# Mutations in a minibinder against a dehydrogenase C-terminal domain

An arginine projected from a target helix at the edge of the site, beside a hydrophobic surface that extended across the neighboring strands. The target was a UDP-glucose/GDP-mannose dehydrogenase C-terminal domain-containing protein from Acidobacteriota, and the binder had 71 residues in a three-helix fold. Structures and binding effects alike were a prediction model's estimates, presumably plausible but never measured.

Target sequence: MLLLGVAYKKDINDVRESPALSIIDRLRAKGADVRYHDPFVEEVRFDDSHTEGGGEALRSVELTDAELKAADCVVIVTDHSGIDYHHVTALAPLIVDTRNALNGDLRRASRARIIRL

Starting binder: SPYQAARESIRELREEGIDVPANLALELRQELLREFPGEDESPEGKLVAAAVIAFAYFLLRRARRERRRQQ

The predicted pose of the binder on its target:
Amino acid sequence: MLLLGVAYKKDINDVRESPALSIIDRLRAKGADVRYHDPFVEEVRFDDSHTEGGGEALRSVELTDAELKAADCVVIVTDHSGIDYHHVTALAPLIVDTRNALNGDLRRASRARIIRL
Amino acid sequence: SPYQAARESIRELREEGIDVPANLALELRQELLREFPGEDESPEGKLVAAAVIAFAYFLLRRARRERRRQQ
């Protein structure tokens, strides 16, 4: 699965108090392949006091055709203005929109199934 | 509602007759709700629902690949 945005707020590079990191950590612990794209957050760390070491790190992937086609689901977490949602709706198989980031024209033109939350 | 969307995704797993994955999605939901116990329509509630939905479809796609290999 591919997460679009992990920042706490739109168009910032701050992940403090973002639920996205805890959710990524739990999904990966259950065996899911989780990747993210965030133009403001290049890297996130899962620093965890019970893992006595440096945390695991994930880096933002480029929003390529290959990444969008390979994702079982694309989740819009943070609606950064720099994300090309036309590209996402053209290639993703399923989109879960948590931010109302997709406008009516994009939804009507989309080949993806769209779940609006 | 976000809650209903997540339930529908788990229902789809059960309809496919998948041995383990539906209870894994239910476990994920329970764990996330313990951590993020806010309102269903809150930003956190929507993220919990989105995580459950995404995980359910990950499990469904994996199970469909497994069936094709067995045929």

Binder helix 2 met that arginine, Arg26, while helix 3 crossed the strands. Each trial mutated the working design, the best binder so far, and was compared with it.

## Trial 1: Leu32 to Glu and Arg61 to Lys

Leu32 in helix 2 rested against target Arg26, and Arg61 in helix 3 paired with target Asp72. Substituting Glu and Lys, respectively, greatly reduced predicted binding. Lys61 kept the salt bridge, but Glu32 found no stable partner, and binder Glu31 lost its bridges to target Arg26 and Lys30. Losing the hydrophobic leucine seemed the likelier cause.

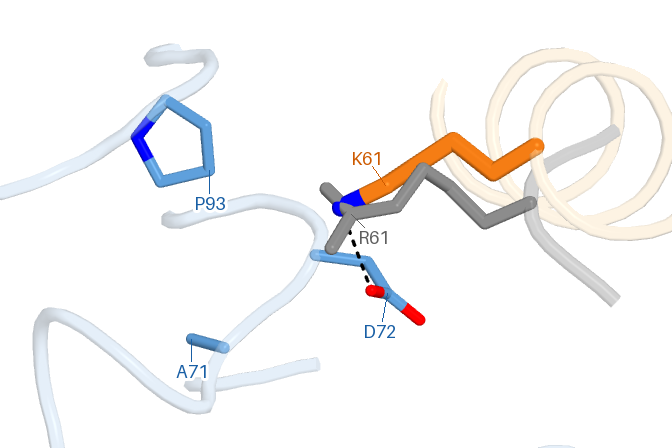
Arg61 to Lys near target Ala71, Asp72 and Pro93, with the old side chain gray, the new orange and the target blue. Here and below, any dashes link polar atoms that lie close in one sampled model; a bond that most other predictions lack is treated as absent in the text.

## Trial 2: Leu28 to Lys

Lysine replaced Leu28, which reached from helix 2 to target Leu27 and Lys30. The calculation strongly disfavored it. Lys28 made no lasting contact, and binder Glu31 and Leu32 lost their interactions with target Arg26. Repulsion from target Lys30 may have displaced the helix.

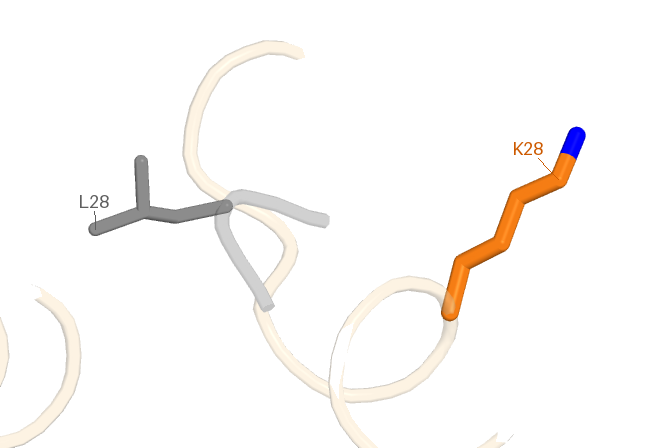
Leu28 to Lys, with the old binder overlaid on the new pose and no target residue near enough to draw.

## Trial 3: Leu32 to Phe

Leu32, lying against target Arg26, became phenylalanine. Predicted binding was essentially unchanged, and leucine stayed. The ring met target Pro19 and Ile23 while binder Phe36 lost Ile23, suggesting an even exchange of hydrophobic contacts.

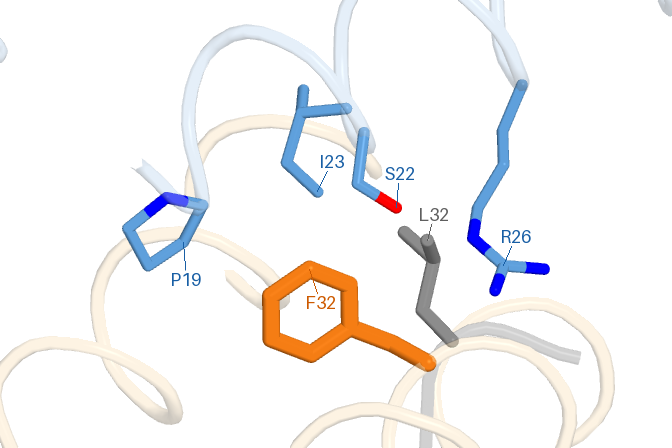
Leu32 to Phe beside target Pro19, Ser22, Ile23 and Arg26.

## Trial 4: Leu32 to Lys

The same leucine beside target Arg26 became lysine. By the model, this variant was less likely to bind. Lys32 held no stable contact, and binder Glu35 lost its bridge to that arginine. With either charge disfavored, the position appeared to need a nonpolar side chain.

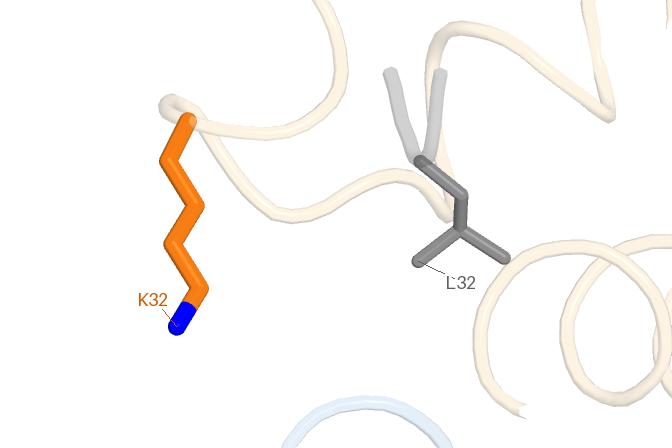
Leu32 to Lys, with the old binder overlaid on the new pose and no target residue within drawing range.

## Trial 5: Leu24 to Tyr and Leu28 to Gln

In helix 2, tyrosine replaced Leu24, which lacked a stable target contact, and glutamine replaced Leu28, which touched target Leu27 and Lys30. Predicted binding was reduced. Tyr24 only grazed target Lys30, and Gln28 hydrogen-bonded to it. That bond probably failed to repay the lost nonpolar packing, although neither mutation was isolated.

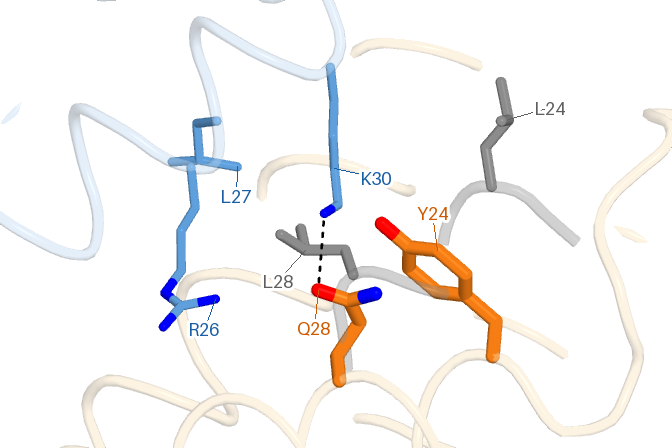
Leu28 to Gln and Leu24 to Tyr near target Arg26, Leu27 and Lys30.

## Trial 6: Glu35 to Ser and Ala54 to Ile

Glu35 in helix 2 hydrogen-bonded to target Ser22 and bridged to target Arg26, while Ala54 in helix 3 sat against target Met1 and Cys73. The Ser and Ile replacements were strongly disfavored by the calculation. The binder could not be placed reliably, so lost charge pairing and crowding at the strands remained conjectures.

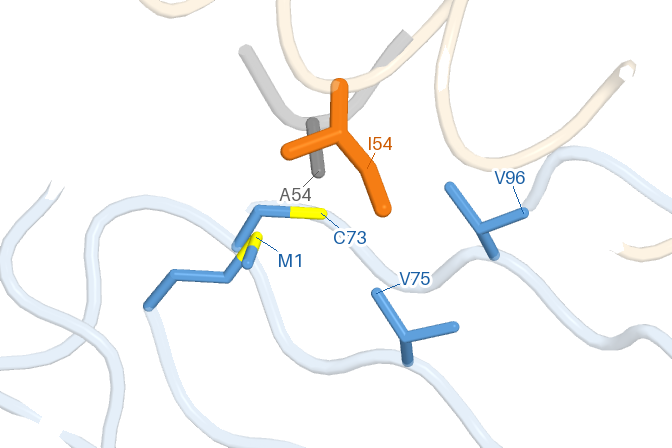
Ala54 to Ile among target Met1, Cys73, Val75 and Val96.

## Trial 7: Arg29 to Glu

Glutamate reversed the charge of Arg29, a helix 2 residue without a persistent target contact. Predicted binding improved, and the variant became the working design. Glu29 also stayed off the target. Elsewhere, binder Arg65 bridged to target Asp72, and binder Tyr57 exchanged its hydrogen bond to target Arg113 for packing against that aspartate. Long-range attraction to the target's basic helix was possible, but direct contacts did not explain the gain.

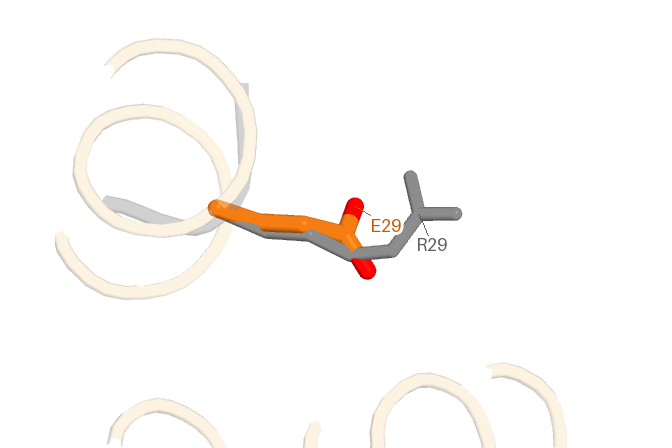
Arg29 to Glu, with no target residue close enough to show.

## Trial 8: Glu27 to Gln and Phe55 to Ile

Glu27 in helix 2 paired with target Lys30, and Phe55 in helix 3 covered target Leu27, Lys30 and Ala32. With Gln and Ile in their places, the model found binding much less likely. Neither held a target contact, and binder Phe58 left target Gly31 and Ala32. The missing charge, isoleucine's shorter reach, or both could have been responsible.

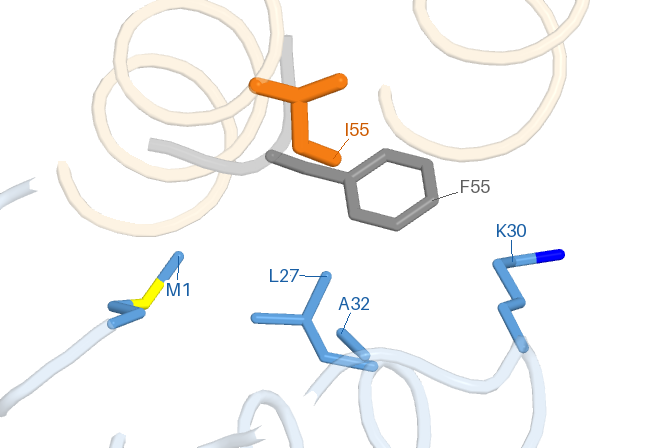
Phe55 to Ile near target Met1, Leu27, Lys30 and Ala32.

## Trial 9: Ala49 to Val

Ala49 in helix 3, which just brushed the target's terminal Leu117, became valine. This reduced predicted binding. Val49 pressed against that leucine while binder Ile53 lost it, so the branched side chain may have displaced a better contact.

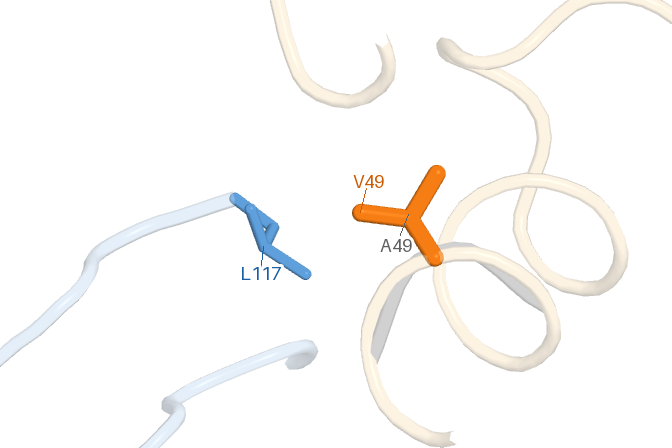
Ala49 to Val beside target Leu117.

## Trial 10: Glu44 to Trp

Tryptophan replaced Glu44, which touched target Pro19 from early in helix 3. The calculation disfavored the mutation. Trp44 touched the same proline, leaving the result unexplained by contacts.

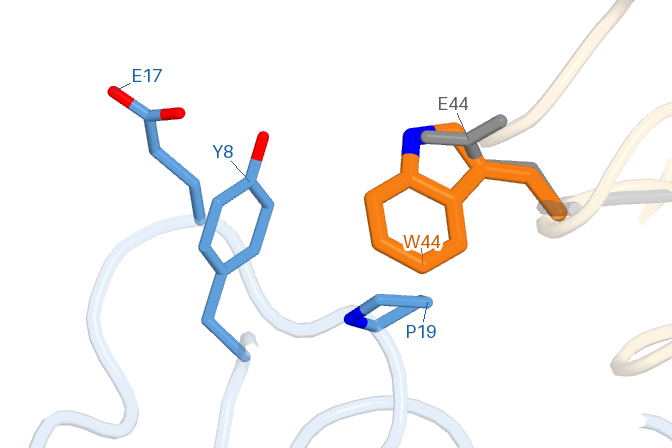
Glu44 to Trp near target Tyr8, Glu17 and Pro19.

## Trial 11: Glu35 to Phe

Glu35, the polar partner of target Ser22 and Arg26, became phenylalanine. Predicted binding was sharply reduced. Phe35 found no lasting contact, and binder Leu32 and Phe36 lost target Arg26 and Pro19, respectively. The carboxylate had probably anchored this end of helix 2 through bonds a phenyl ring cannot make.

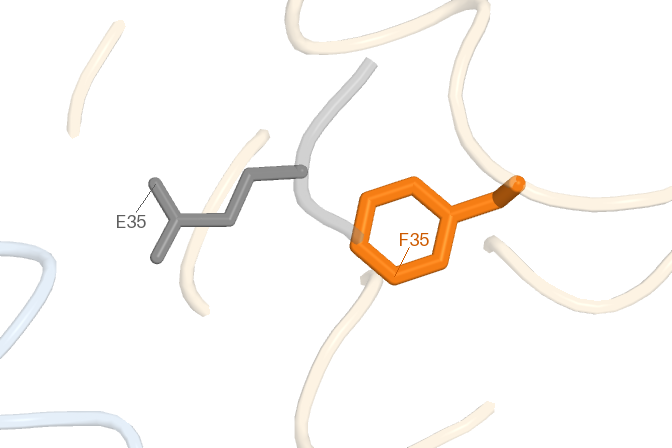
Glu35 to Phe, with the old binder overlaid on the new pose and no target residue near enough to show.

## Trial 12: Pro2 to Leu and Phe58 to Tyr

Pro2 in helix 1 touched target Leu117, and Phe58 in helix 3 lay over target loop residues Gly31 and Ala32. Changing them to Leu and Tyr made binding less likely, by the model. Leu2 kept its contact, while Tyr58 hydrogen-bonded to the target's Gly31 backbone and touched its Ala32 and Asp72. Binder Ile53 lost target Val96, which perhaps outweighed the new bond.

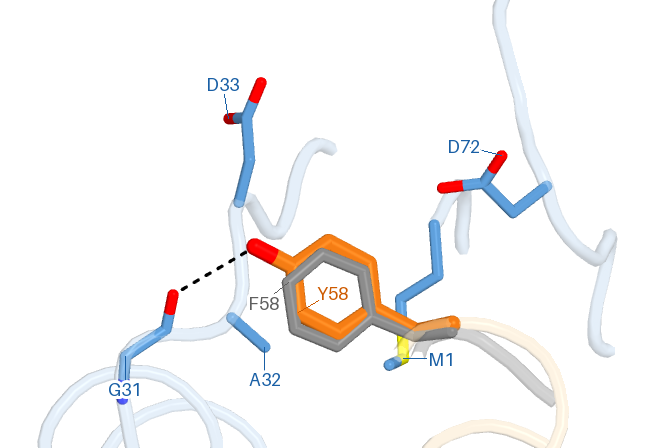
Phe58 to Tyr near target Met1, Gly31, Ala32, Asp33 and Asp72.

## Trial 13: Lys46 to Tyr and Arg65 to Tyr

In helix 3, Lys46 lay against target Leu117 and hydrogen-bonded to its backbone, while Arg65 paired with target Asp72. Tyrosines at both positions were heavily disfavored by the calculation. No dependable pose emerged; either lost polar interaction, or the added rings, might have mattered.

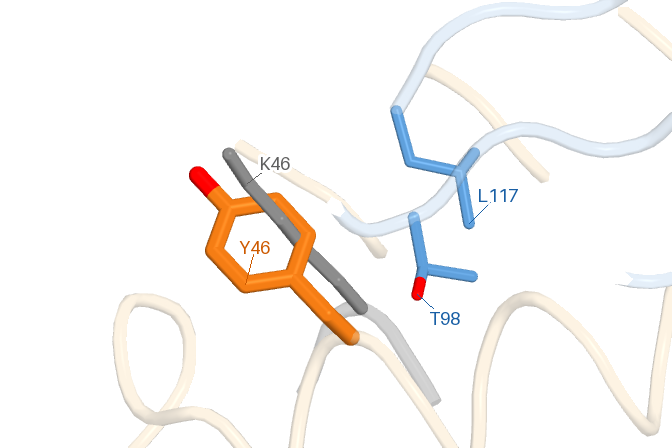
Lys46 to Tyr beside target Thr98 and Leu117.

## Trial 14: Glu35 to Gln and Ala54 to His

Glutamine replaced Glu35 at target Ser22 and Arg26, and histidine replaced Ala54 at target Met1 and Cys73. Predicted binding was greatly reduced. The binder's placement was uncertain, and as in trial 6, charge removal could not be separated from possible crowding.

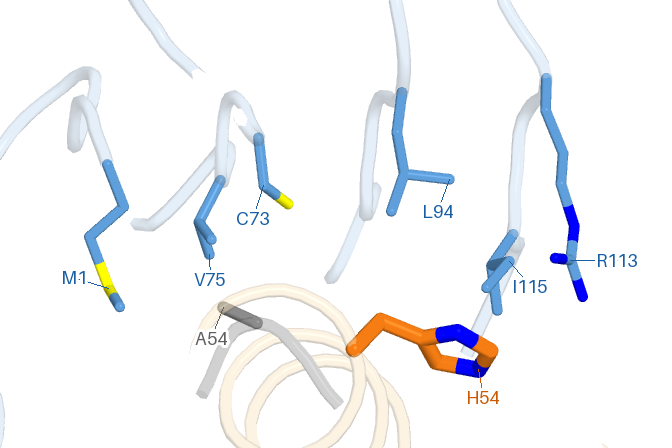
Ala54 to His, overlaid on the earlier design's pose, among target Met1, Cys73, Val75, Leu94, Arg113 and Ile115.

## Trial 15: Ile18 to Phe and Phe58 to Trp

Ile18, a loop residue with no regular target contact, became phenylalanine, and Phe58, over target Gly31 and Ala32, became tryptophan. The calculation favored the pair, and both entered the working design. Phe18 stayed off the target, Trp58 kept the loop contacts, and binder Glu12 lost its bridge to target Arg113. The broader indole may have covered the loop better, though Phe18 could have contributed indirectly.

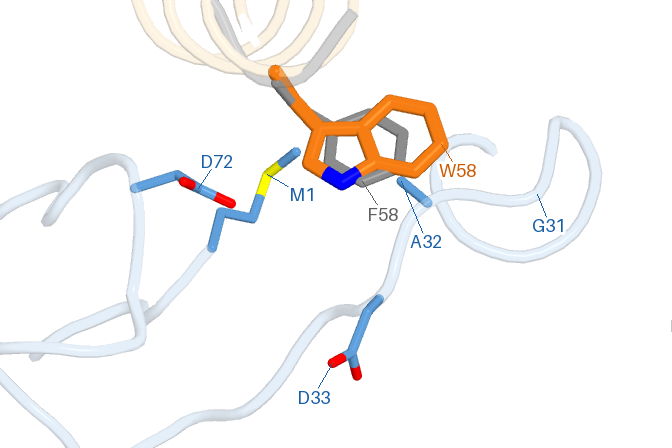
Phe58 to Trp near target Met1, Gly31, Ala32, Asp33 and Asp72.

## Trial 16: Arg7 to Glu and Leu28 to Phe

Arg7 in helix 1 had no stable target partner, and Leu28 now touched target Lys30. Substituting Glu and Phe left predicted binding about the same, and neither was kept. Glu7 remained unengaged. Phe28 spanned target Arg26, Leu27 and Lys30, but binder Glu27, Leu32 and Phe55 lost contacts, plausibly cancelling any gain.

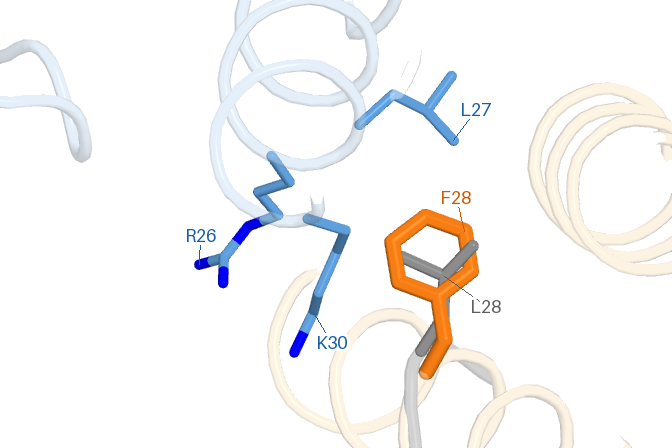
Leu28 to Phe beside target Arg26, Leu27 and Lys30.

## Trial 17: Phe55 to Met and Arg61 to Ala

Methionine replaced Phe55 at target Leu27, Lys30 and Ala32, and alanine replaced Arg61, which bridged to target Asp72. By the model, the variant was more likely to bind, and it became the working design. Met55 preserved the ring's contacts, and Ala61 touched the aspartate. Binder Glu12 regained target Arg113, binder Leu24 and Leu28 added packing along the target helix, and binder Ala54 lost target Cys73. Flexible methionine or smaller alanine may have let the helices settle better.

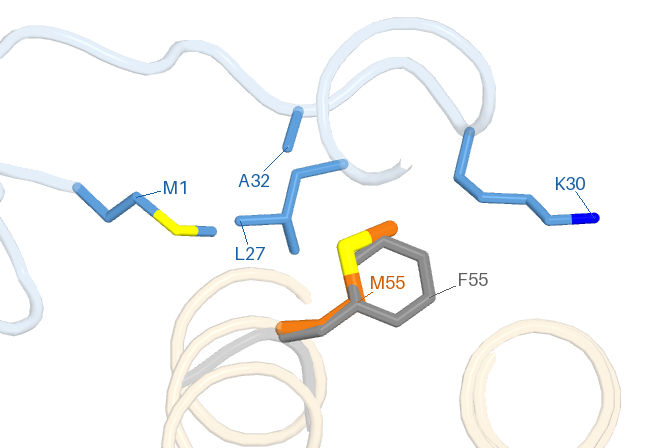
Phe55 to Met near target Met1, Leu27, Lys30 and Ala32.

## The final design

The best design carried Ile18 to Phe, Arg29 to Glu, Phe55 to Met, Phe58 to Trp and Arg61 to Ala. Its predicted binding was greatly improved over the start, and its interface was confidently modelled.

Final binder: SPYQAARESIRELREEGFDVPANLALELEQELLREFPGEDESPEGKLVAAAVIAMAYWLLARARRERRRQQ

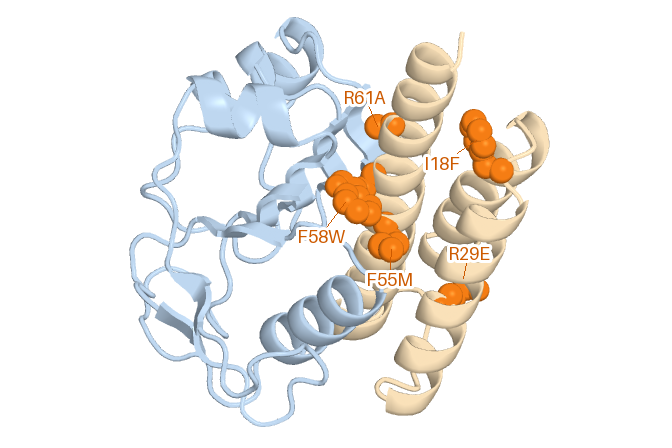
The final complex, with the target pale blue, the binder pale orange and side chains differing from the start as orange spheres.

## What the predictions favored

Against the target helix bearing Ser22, Arg26 and Lys30, the predictions favored binder glutamates at 27, 31 and especially 35, interspersed with Leu or Phe at 28 and 32. Glu was also preferred to Arg at noncontacting position 29.

Over the target's strands and loops, the favored design retained hydrophobic Leu47, Ile53 and Tyr57, with Lys46 and Arg65 holding target Leu117 and Asp72. Paired mutations more tentatively supported alanine at 54, Met or Phe at 55 and Trp at 58, while charge at 61 was dispensable.

The calculation argued against charge at 32, lysine at 28, replacing Glu35, and larger side chains at 44 or 49. Added contacts seldom improved predicted binding when neighboring residues lost theirs.